The target is protein phosphatase 1 regulatory subunit 7 from Rhabditida: MSSATVPEAGEGVQGENNNNNNNDIEYVEVDPNAKELDLTRHRIKKIEGFDFLHTIEYLCLRWNLIKKIENLHMLVTLTELDLYDNQITKIENLDELVNLESLDLSFNRITVLENLSALKKLKNAYFVHNKIQKIEGLDELTELEYLELGDNQIKKIENLSKNTKIKRLFLGANQIANIENLDLLNDIEVLSLPANAIQEIKVTI

The starting design is a 73-residue minibinder: MKLYVIFDFDFEKLYDLYLRSEDGRRRRRRDGRFRWSDVTEFLLELIEEYEDDPEELQEFKEKYEITFIELVK

Computed backbone of the complex, before any changes:
């Protein structure tokens, strides 16, 4: 009459959390007055819990599993935001970061350059290896000096007439056929277009 | 003031050369993936290093299939 008792999930010993990351995490303390926080490779899936960082200037979340930009609105002191190599599909929820000078969204899944108009102090913008098809949405970034759009699906250089302080423009590995529409970039020092569709060497500046 | 317009280069060969440099080894350990700008900036440093030796510059350009122009403003 005894039904064999299935052992309780004693095999849940994997729930001991015995990997090295658990030990490292337990020792990480975040000073509410910190100016820098680097959470590279922390397996973060959701941006949350940063509201107490009132003096933060540099936030690094590269090499995580983030799908959505959110919950950053209180970090008004940020000058650098690094979201390199996540799973982000849309640029959004950055409007309060008005002091941002550097934004790295390289190696994500972004299809449209949009929702950047509040970032008027932005000097460095990186969007390498996304799914961007059109240069657009940058008109308010009048302080921009470094723009990287390599490894996207861009076919035309356009919509940069307000970005007159650009010094370095990197457009490698796109589908650009003509070097054009750069006549107002009087400060430009480097234009890089390897692996495009350029058929003749002709520069109209 | 100079403007470099870079039309092409052999990314794989130049990337391999960059990875053998001190800076490339350090960044690979930290970042894992390189942006096209990292390789391009490395290329520009080498071009400037060779500017005083036209024959060496030409050999460098042929080896890495580099096509660029330099415009003086």
């Amino acid at each position: 009459m005894s039904s064999a008792t299935v052992p309780e999930a004693g095999e849940g010993v994997q729930g001991e959390n015995n990997n090295n990351n658990n030990n490292d995490i337990e020792y990480v303390e975040v000073d509410p007055n910190a100016k820098e926080l680097d959470l590279t490779r922390h397996r973060i899936k959701k941006i949350e819990g940063f509201d107490f960082l009132h003096t933060i200037e540099y936030l690094c979340l590269r090499w995580n599993l983030i799908k959505k930009i959110e919950n950053l609105h209180m970090l008004v002191t940020l000058t650098e935001l690094d979201l390199y190599d996540n799973q982000i599909t849309k640029i959004e929820n950055l409007d309060e970061l008005v002091n941002l000078e550097s934004l790295d969204l390289s190696f994500n899944r972004i299809t449209v350059l949009e929702n950047l108009s509040a970032l008027k102090k932005l000097k460095n913008a990186y969007f390498v290896h996304n799914k961007i098809q059109k240069i657009e949405g940058l008109d308010e970034l009048t302080e921009l000096e470094y723009l990287e759009l390599g490894d996207n699906q861009i076919k035309k250089i356009e919509n940069l007439s307000k970005n007159t302080k650009i010094k370095r423009l990197f457009l490698g590995a796109n589908q650009i056929a003509n070097i054009e529409n750069l006549d107002l970039l009087n400060d430009i020092e480097v234009l890089s277009l390897p692996a495009n569709a350029i058929q003749e060497i002709k520069v109209t500046i | 003031m100079k403007l470099y317009v870079i039309f092409d280069f052999d990314f794989e060969k130049l990337y391999d050369l960059y990875l053998r440099s001190e800076d490339g080894r350090r960044r690979r350990r930290r970042d894992g993936r390189f942006r096209w700008s990292d390789v391009t900036e490395f290329l520009l440093e080498l071009i400037e290093e060779y500017e005083d030796d036209p024959e060496e510059l030409q050999e460098f350009k042929e080896k890495y299939e580099i096509t660029f122009i330099e415009l003086v403003k």

At the site, the binder's first strand pairs with the target backbone at Glu189, Leu191 and Leu193. Its third helix lies across target Glu148, Arg168 and Phe170, and the preceding loop reaches toward target Arg62, Tyr84 and Asp104. All structures and binding effects here are computed, not measured. Each design modifies the best one so far, called the template.

## Design 1

With p.Tyr4Trp and p.Lys73Ile in place, the binder is predicted to underperform the template. Trp4 keeps the strand pairing, but Ile73 cannot make the terminal lysine's hydrogen bonds to the backbone of target Asn186 and Ile188. That may be the cost, though neither substitution is tested alone.

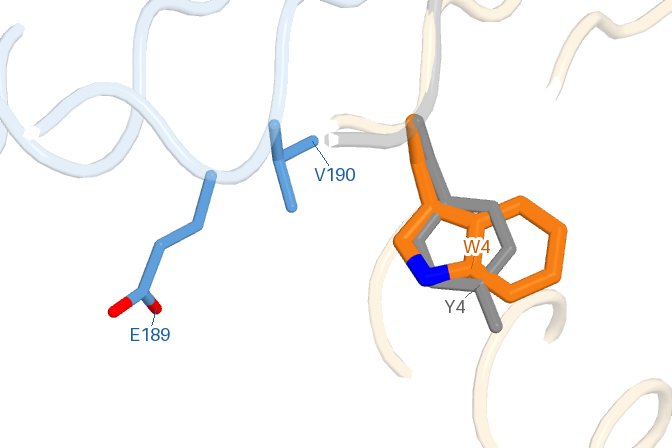
p.Tyr4Trp beside target Glu189 and Val190, with the old side chain gray, the new one orange and target residues blue. Dashes in these pictures mark polar contacts in a single prediction; a bond that most other predictions lack is treated as absent in the text.

## Design 2

So here's the deal with p.Arg35His: predicted binding is about the same. This loop residue trades its salt bridge to target Asp104 for a hydrogen bond and adds packing against target Tyr84, which may compensate. The template keeps Arg35.

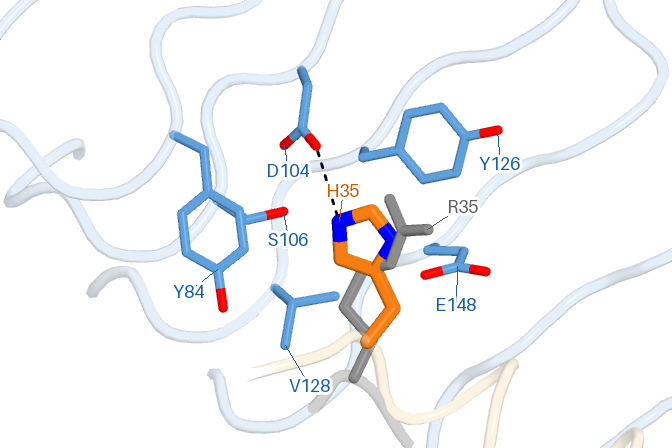
p.Arg35His near target Tyr84, Asp104 and Tyr126.

## Design 3

The computed verdict on p.Leu3His is sharply reduced binding. On the first strand, Leu3 nestles against target Ile188, Glu189 and Val190, whereas histidine keeps only Glu189. A polar ring probably suits those two greasy side chains poorly.

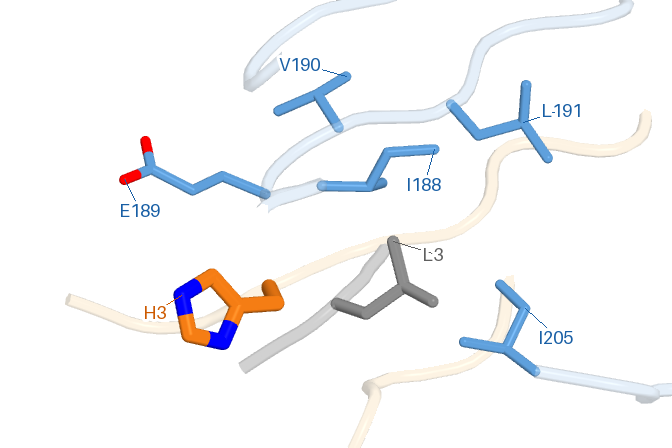
p.Leu3His beside target Ile188, Glu189 and Val190.

## Design 4

When you put p.Phe7Leu and p.Leu44Ile into the binder, predicted affinity holds. Phe7, on the first strand, covers target Ile179, Ile198, Ile201 and Val203, while leucine retains just Ile201. In the third helix, Ile44 still meets target Val190. Extra packing by binder Thr40 and Glu41 may offset the losses, and the template stays unchanged.

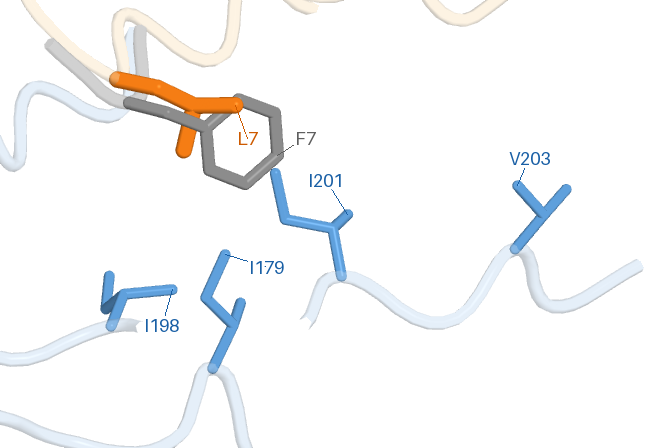
p.Phe7Leu among target Ile179, Ile198, Ile201 and Val203.

## Design 5

With p.Ile6Val and p.Phe7Trp in place, the binder is predicted to fall far below the template. Val6 preserves the strand pairing, and Trp7 exchanges target Val203 for Glu200. The larger ring may fit the hydrophobic patch awkwardly, but these modest contact changes don't fully explain the drop.

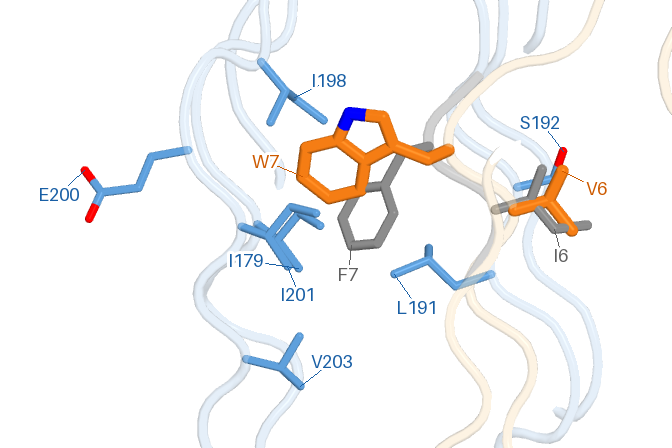
p.Ile6Val and p.Phe7Trp near target Ser192, Glu200 and Val203.

## Design 6

Here's the deal with p.Phe7Arg plus p.Glu41Leu: modelled binding is worse. Arg7 hydrogen-bonds to the backbone of target Ile198 but abandons most of the hydrophobic patch. On the third helix, Leu41 replaces a salt bridge to target Arg168 with packing. Either loss could matter.

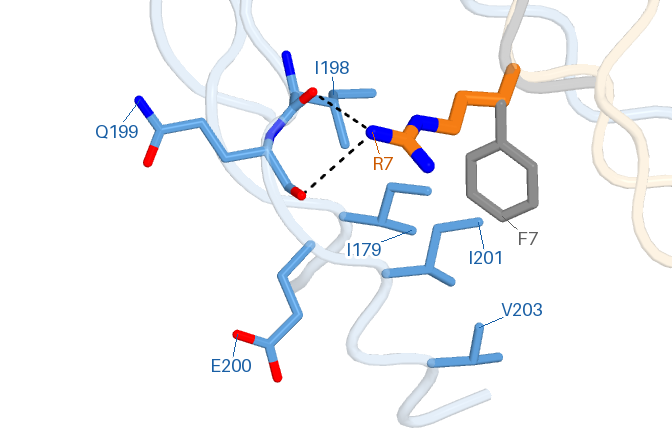
p.Phe7Arg near target Ile179, Ile198 and Ile201.

## Design 7

The computed verdict on p.Phe7Asp with p.Phe34Glu is greatly reduced binding. Asp7 keeps only target Ile201, and a carboxylate is likely costly in such nonpolar surroundings. Binder loop position 34 only grazes the target before and after, though its new charge could contribute.

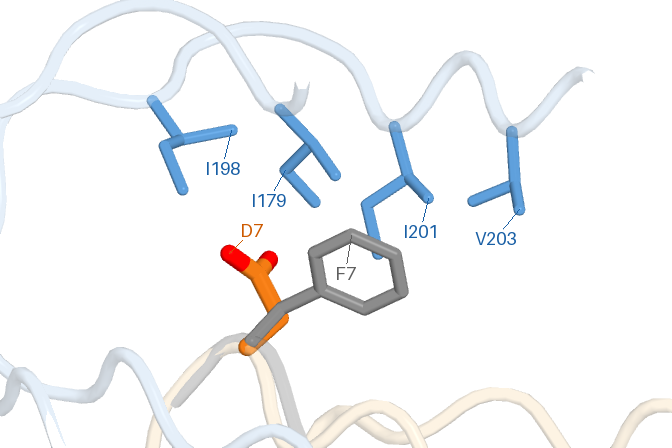
p.Phe7Asp among target Ile179, Ile198, Ile201 and Val203.

## Design 8

When you put p.Ser37Gly into the binder, predicted affinity rises sharply. This third-helix position loses its side-chain hydrogen bond to target Glu148 and its contact with target Phe170, keeping the backbone bond to Glu148.

The nearby binder loop also changes partners: Arg33 gains a salt bridge to target Asp82, while Asp31 loses one to target Arg62. Glycine usually destabilizes helices, but removing the side chain here may let helix and loop settle more comfortably. This becomes the template.

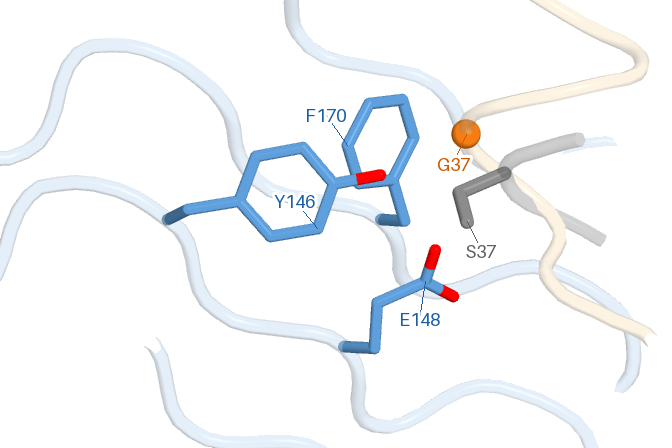
p.Ser37Gly beside target Tyr146, Glu148 and Phe170.

## Design 9

With p.Met1Gly and p.Thr40Ser in place, the binder is expected to trail the new template. Position 1 has no stable target contact, and Ser40, like threonine, touches target Phe170 and hydrogen-bonds to target Ser192. The cost may be indirect, since binder Trp36 loses contact with target Val128 and Phe170.

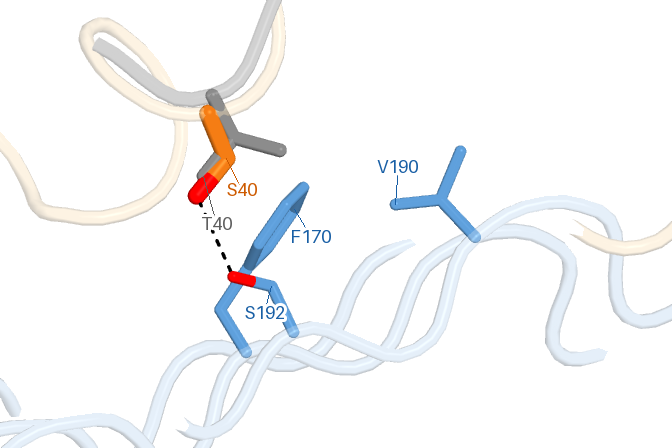
p.Thr40Ser near target Phe170, Val190 and Ser192.

## Design 10

The deal with p.Phe34Gly is that predicted binding gets worse. In this template, Phe34 rests against target Phe107 and Val128, and its backbone bonds to target Tyr84. Glycine merely brushes Phe107, so the ring probably helps seat the loop.

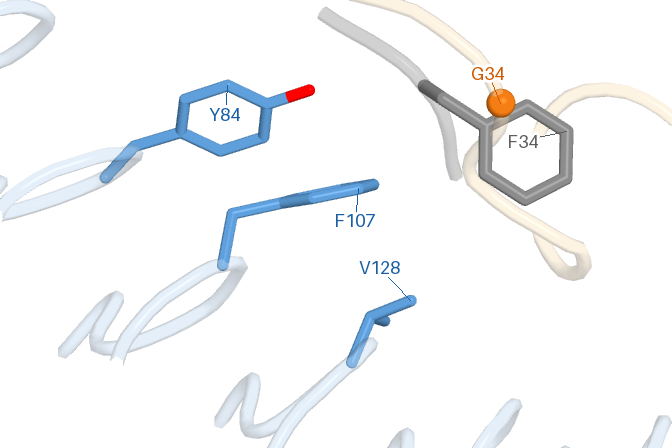
p.Phe34Gly near target Tyr84, Phe107 and Val128.

## Design 11

The modelled verdict on p.Leu3Lys with p.Phe9Leu is much weaker binding. Leu9 keeps the contact with target Pro194, but Lys3 loses target Ile188 and Val190. Histidine did the same, making position 3 the likelier culprit.

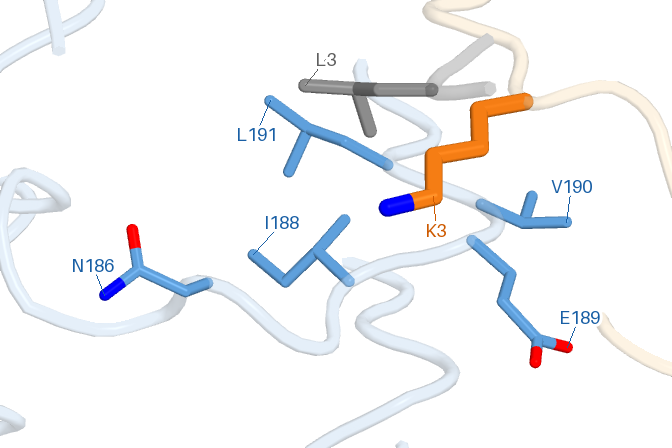
p.Leu3Lys beside target Ile188, Glu189 and Val190.

## Design 12

When you put p.Arg29Lys and p.Thr40Ser into the binder, predicted affinity rises. Position 29, in the second helix, has no lasting target contact, and Ser40 keeps threonine's partners, so the contacts don't explain the gain. Since p.Thr40Ser also appears in the weaker design 9, you can't assume it helps alone. Both substitutions join the template.

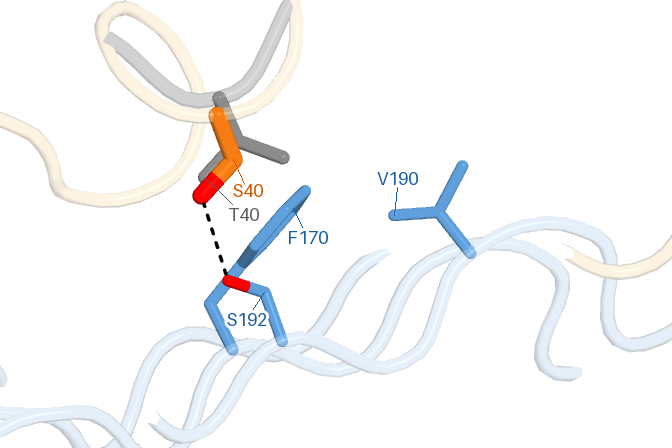
p.Thr40Ser beside target Phe170, Val190 and Ser192.

## Design 13

With p.Leu44Val in place, the binder is predicted to match the template. Valine still reaches target Val190, as isoleucine did, suggesting that several aliphatic shapes will serve. Leu44 stays.

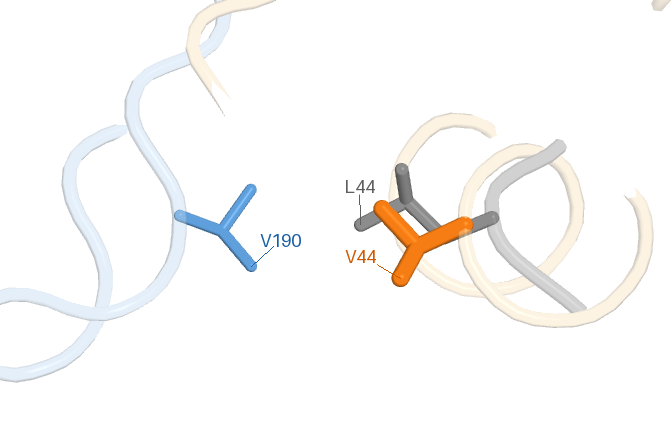
p.Leu44Val beside target Val190.

## Design 14

Here's the deal with p.Trp36Tyr plus p.Phe68Leu: computed binding is worse. On the third helix, Trp36 spans target Val128, Gly150, Gly172, Ala173 and Pro194. Tyrosine picks up target Asp151 but loses Gly172 and Pro194. Position 68, on the binder's second strand, makes no steady contact, although it could affect folding.

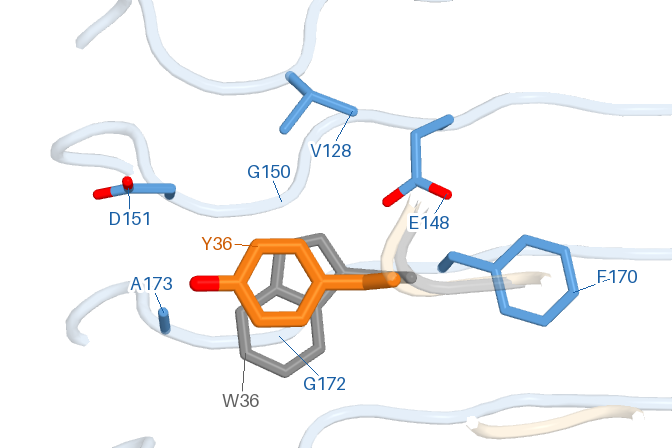
p.Trp36Tyr near target Gly150, Asp151, Gly172 and Ala173.

## Design 15

The predicted verdict on p.Arg27Leu is reduced binding. Neither side chain engages the target consistently from this second-helix position, so the contacts offer no explanation.

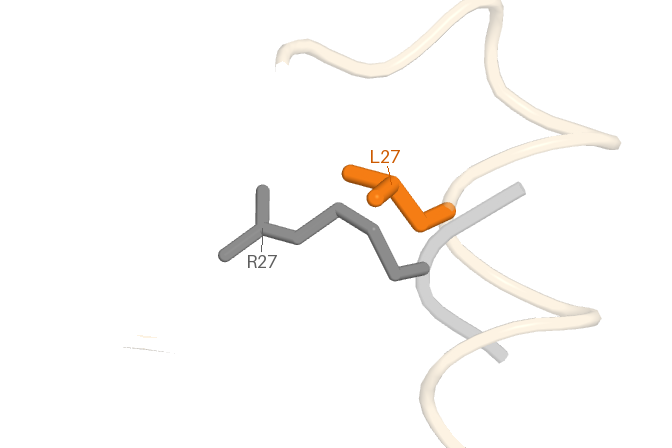
p.Arg27Leu, with no target residue close enough to draw.

## Design 16

When you put p.Ser21Thr and p.Trp36Tyr into the binder, predicted affinity falls steeply. Loop position 21 has no regular target partner either way. This time Tyr36 keeps target Gly172 and Pro194 but loses Val128 and Gly150, as though the smaller ring cannot cover the whole surface.

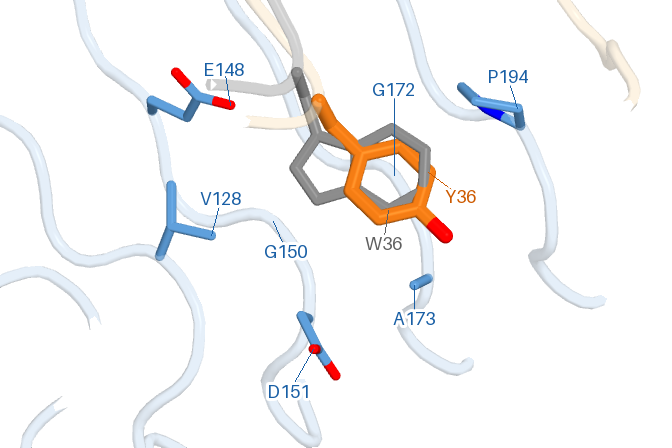
p.Trp36Tyr near target Val128, Gly150, Gly172 and Pro194.

## Design 17

With p.Ile6Phe and p.Phe34Tyr in place, the binder is predicted to lag far behind the template. Phe6 preserves the strand pairing and adds contact with target Val190. Tyr34 loses the backbone bond to target Tyr84 and only skims target Phe107 and Val128. A loosened loop or a crowded strand could be responsible.

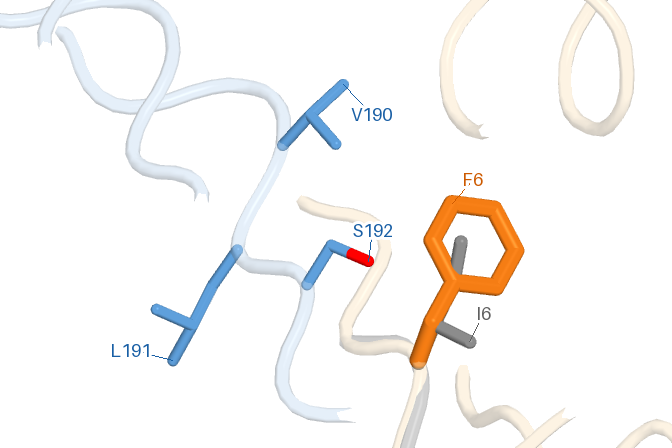
p.Ile6Phe beside target Val190, Leu191 and Ser192.

## Design 18

So here's the deal with p.Trp36Tyr alone: predicted binding is much worse. Tyrosine keeps the backbone bond to target Glu148 but loses target Val128, Gly172 and Pro194. Every Tyr36 design covers less of the tryptophan's footprint, which suggests that the broad indole suits this glycine-lined surface.

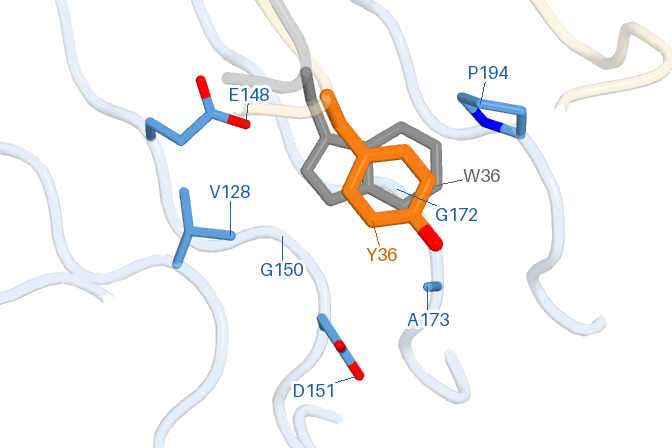
p.Trp36Tyr among target Val128, Glu148, Gly172 and Pro194.

## What this target wants

The best binder is design 12, which carries p.Arg29Lys, p.Ser37Gly and p.Thr40Ser and is predicted to bind far better than the start: MKLYVIFDFDFEKLYDLYLRSEDGRRRRKRDGRFRWGDVSEFLLELIEEYEDDPEELQEFKEKYEITFIELVK

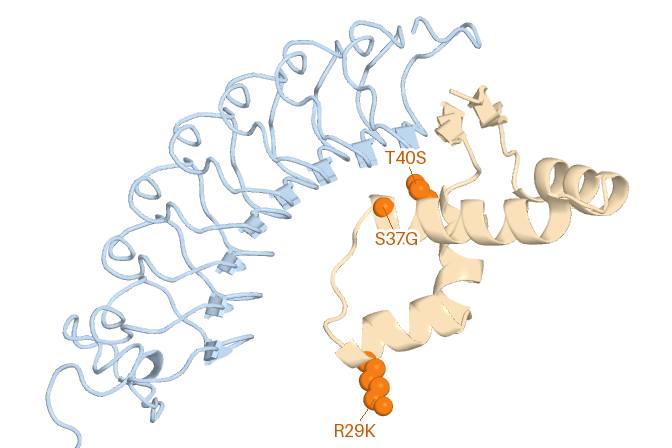
The final complex, with the target pale blue, the binder pale orange and the substituted side chains as orange spheres.

The predictions favor a binder strand that pairs with the target through the backbone at positions 4 and 6 and presents hydrophobic side chains alongside. Keep Leu3 against target Ile188 and Val190, and Phe7 on the patch around target Ile201. Leucine at 7 is tolerated in the one combination tried.

In the binder's loop and third helix, they favor phenylalanine at 34, tryptophan at 36 and glycine at 37, the only gain traced to a single substitution. The best design also keeps a hydroxyl at 40 for target Ser192 and a carboxylate at 41 for target Arg168. Position 35 accepts arginine or histidine opposite target Asp104, and position 44 accepts several aliphatic residues.

Avoid polar or charged residues at 3, glycine at 34 and tyrosine at 36. Charge or extra bulk at 7 also looks unfavorable, though that evidence comes from paired substitutions. Finally, don't assume that a position without target contacts is free to change, since p.Arg27Leu alone lowers predicted binding.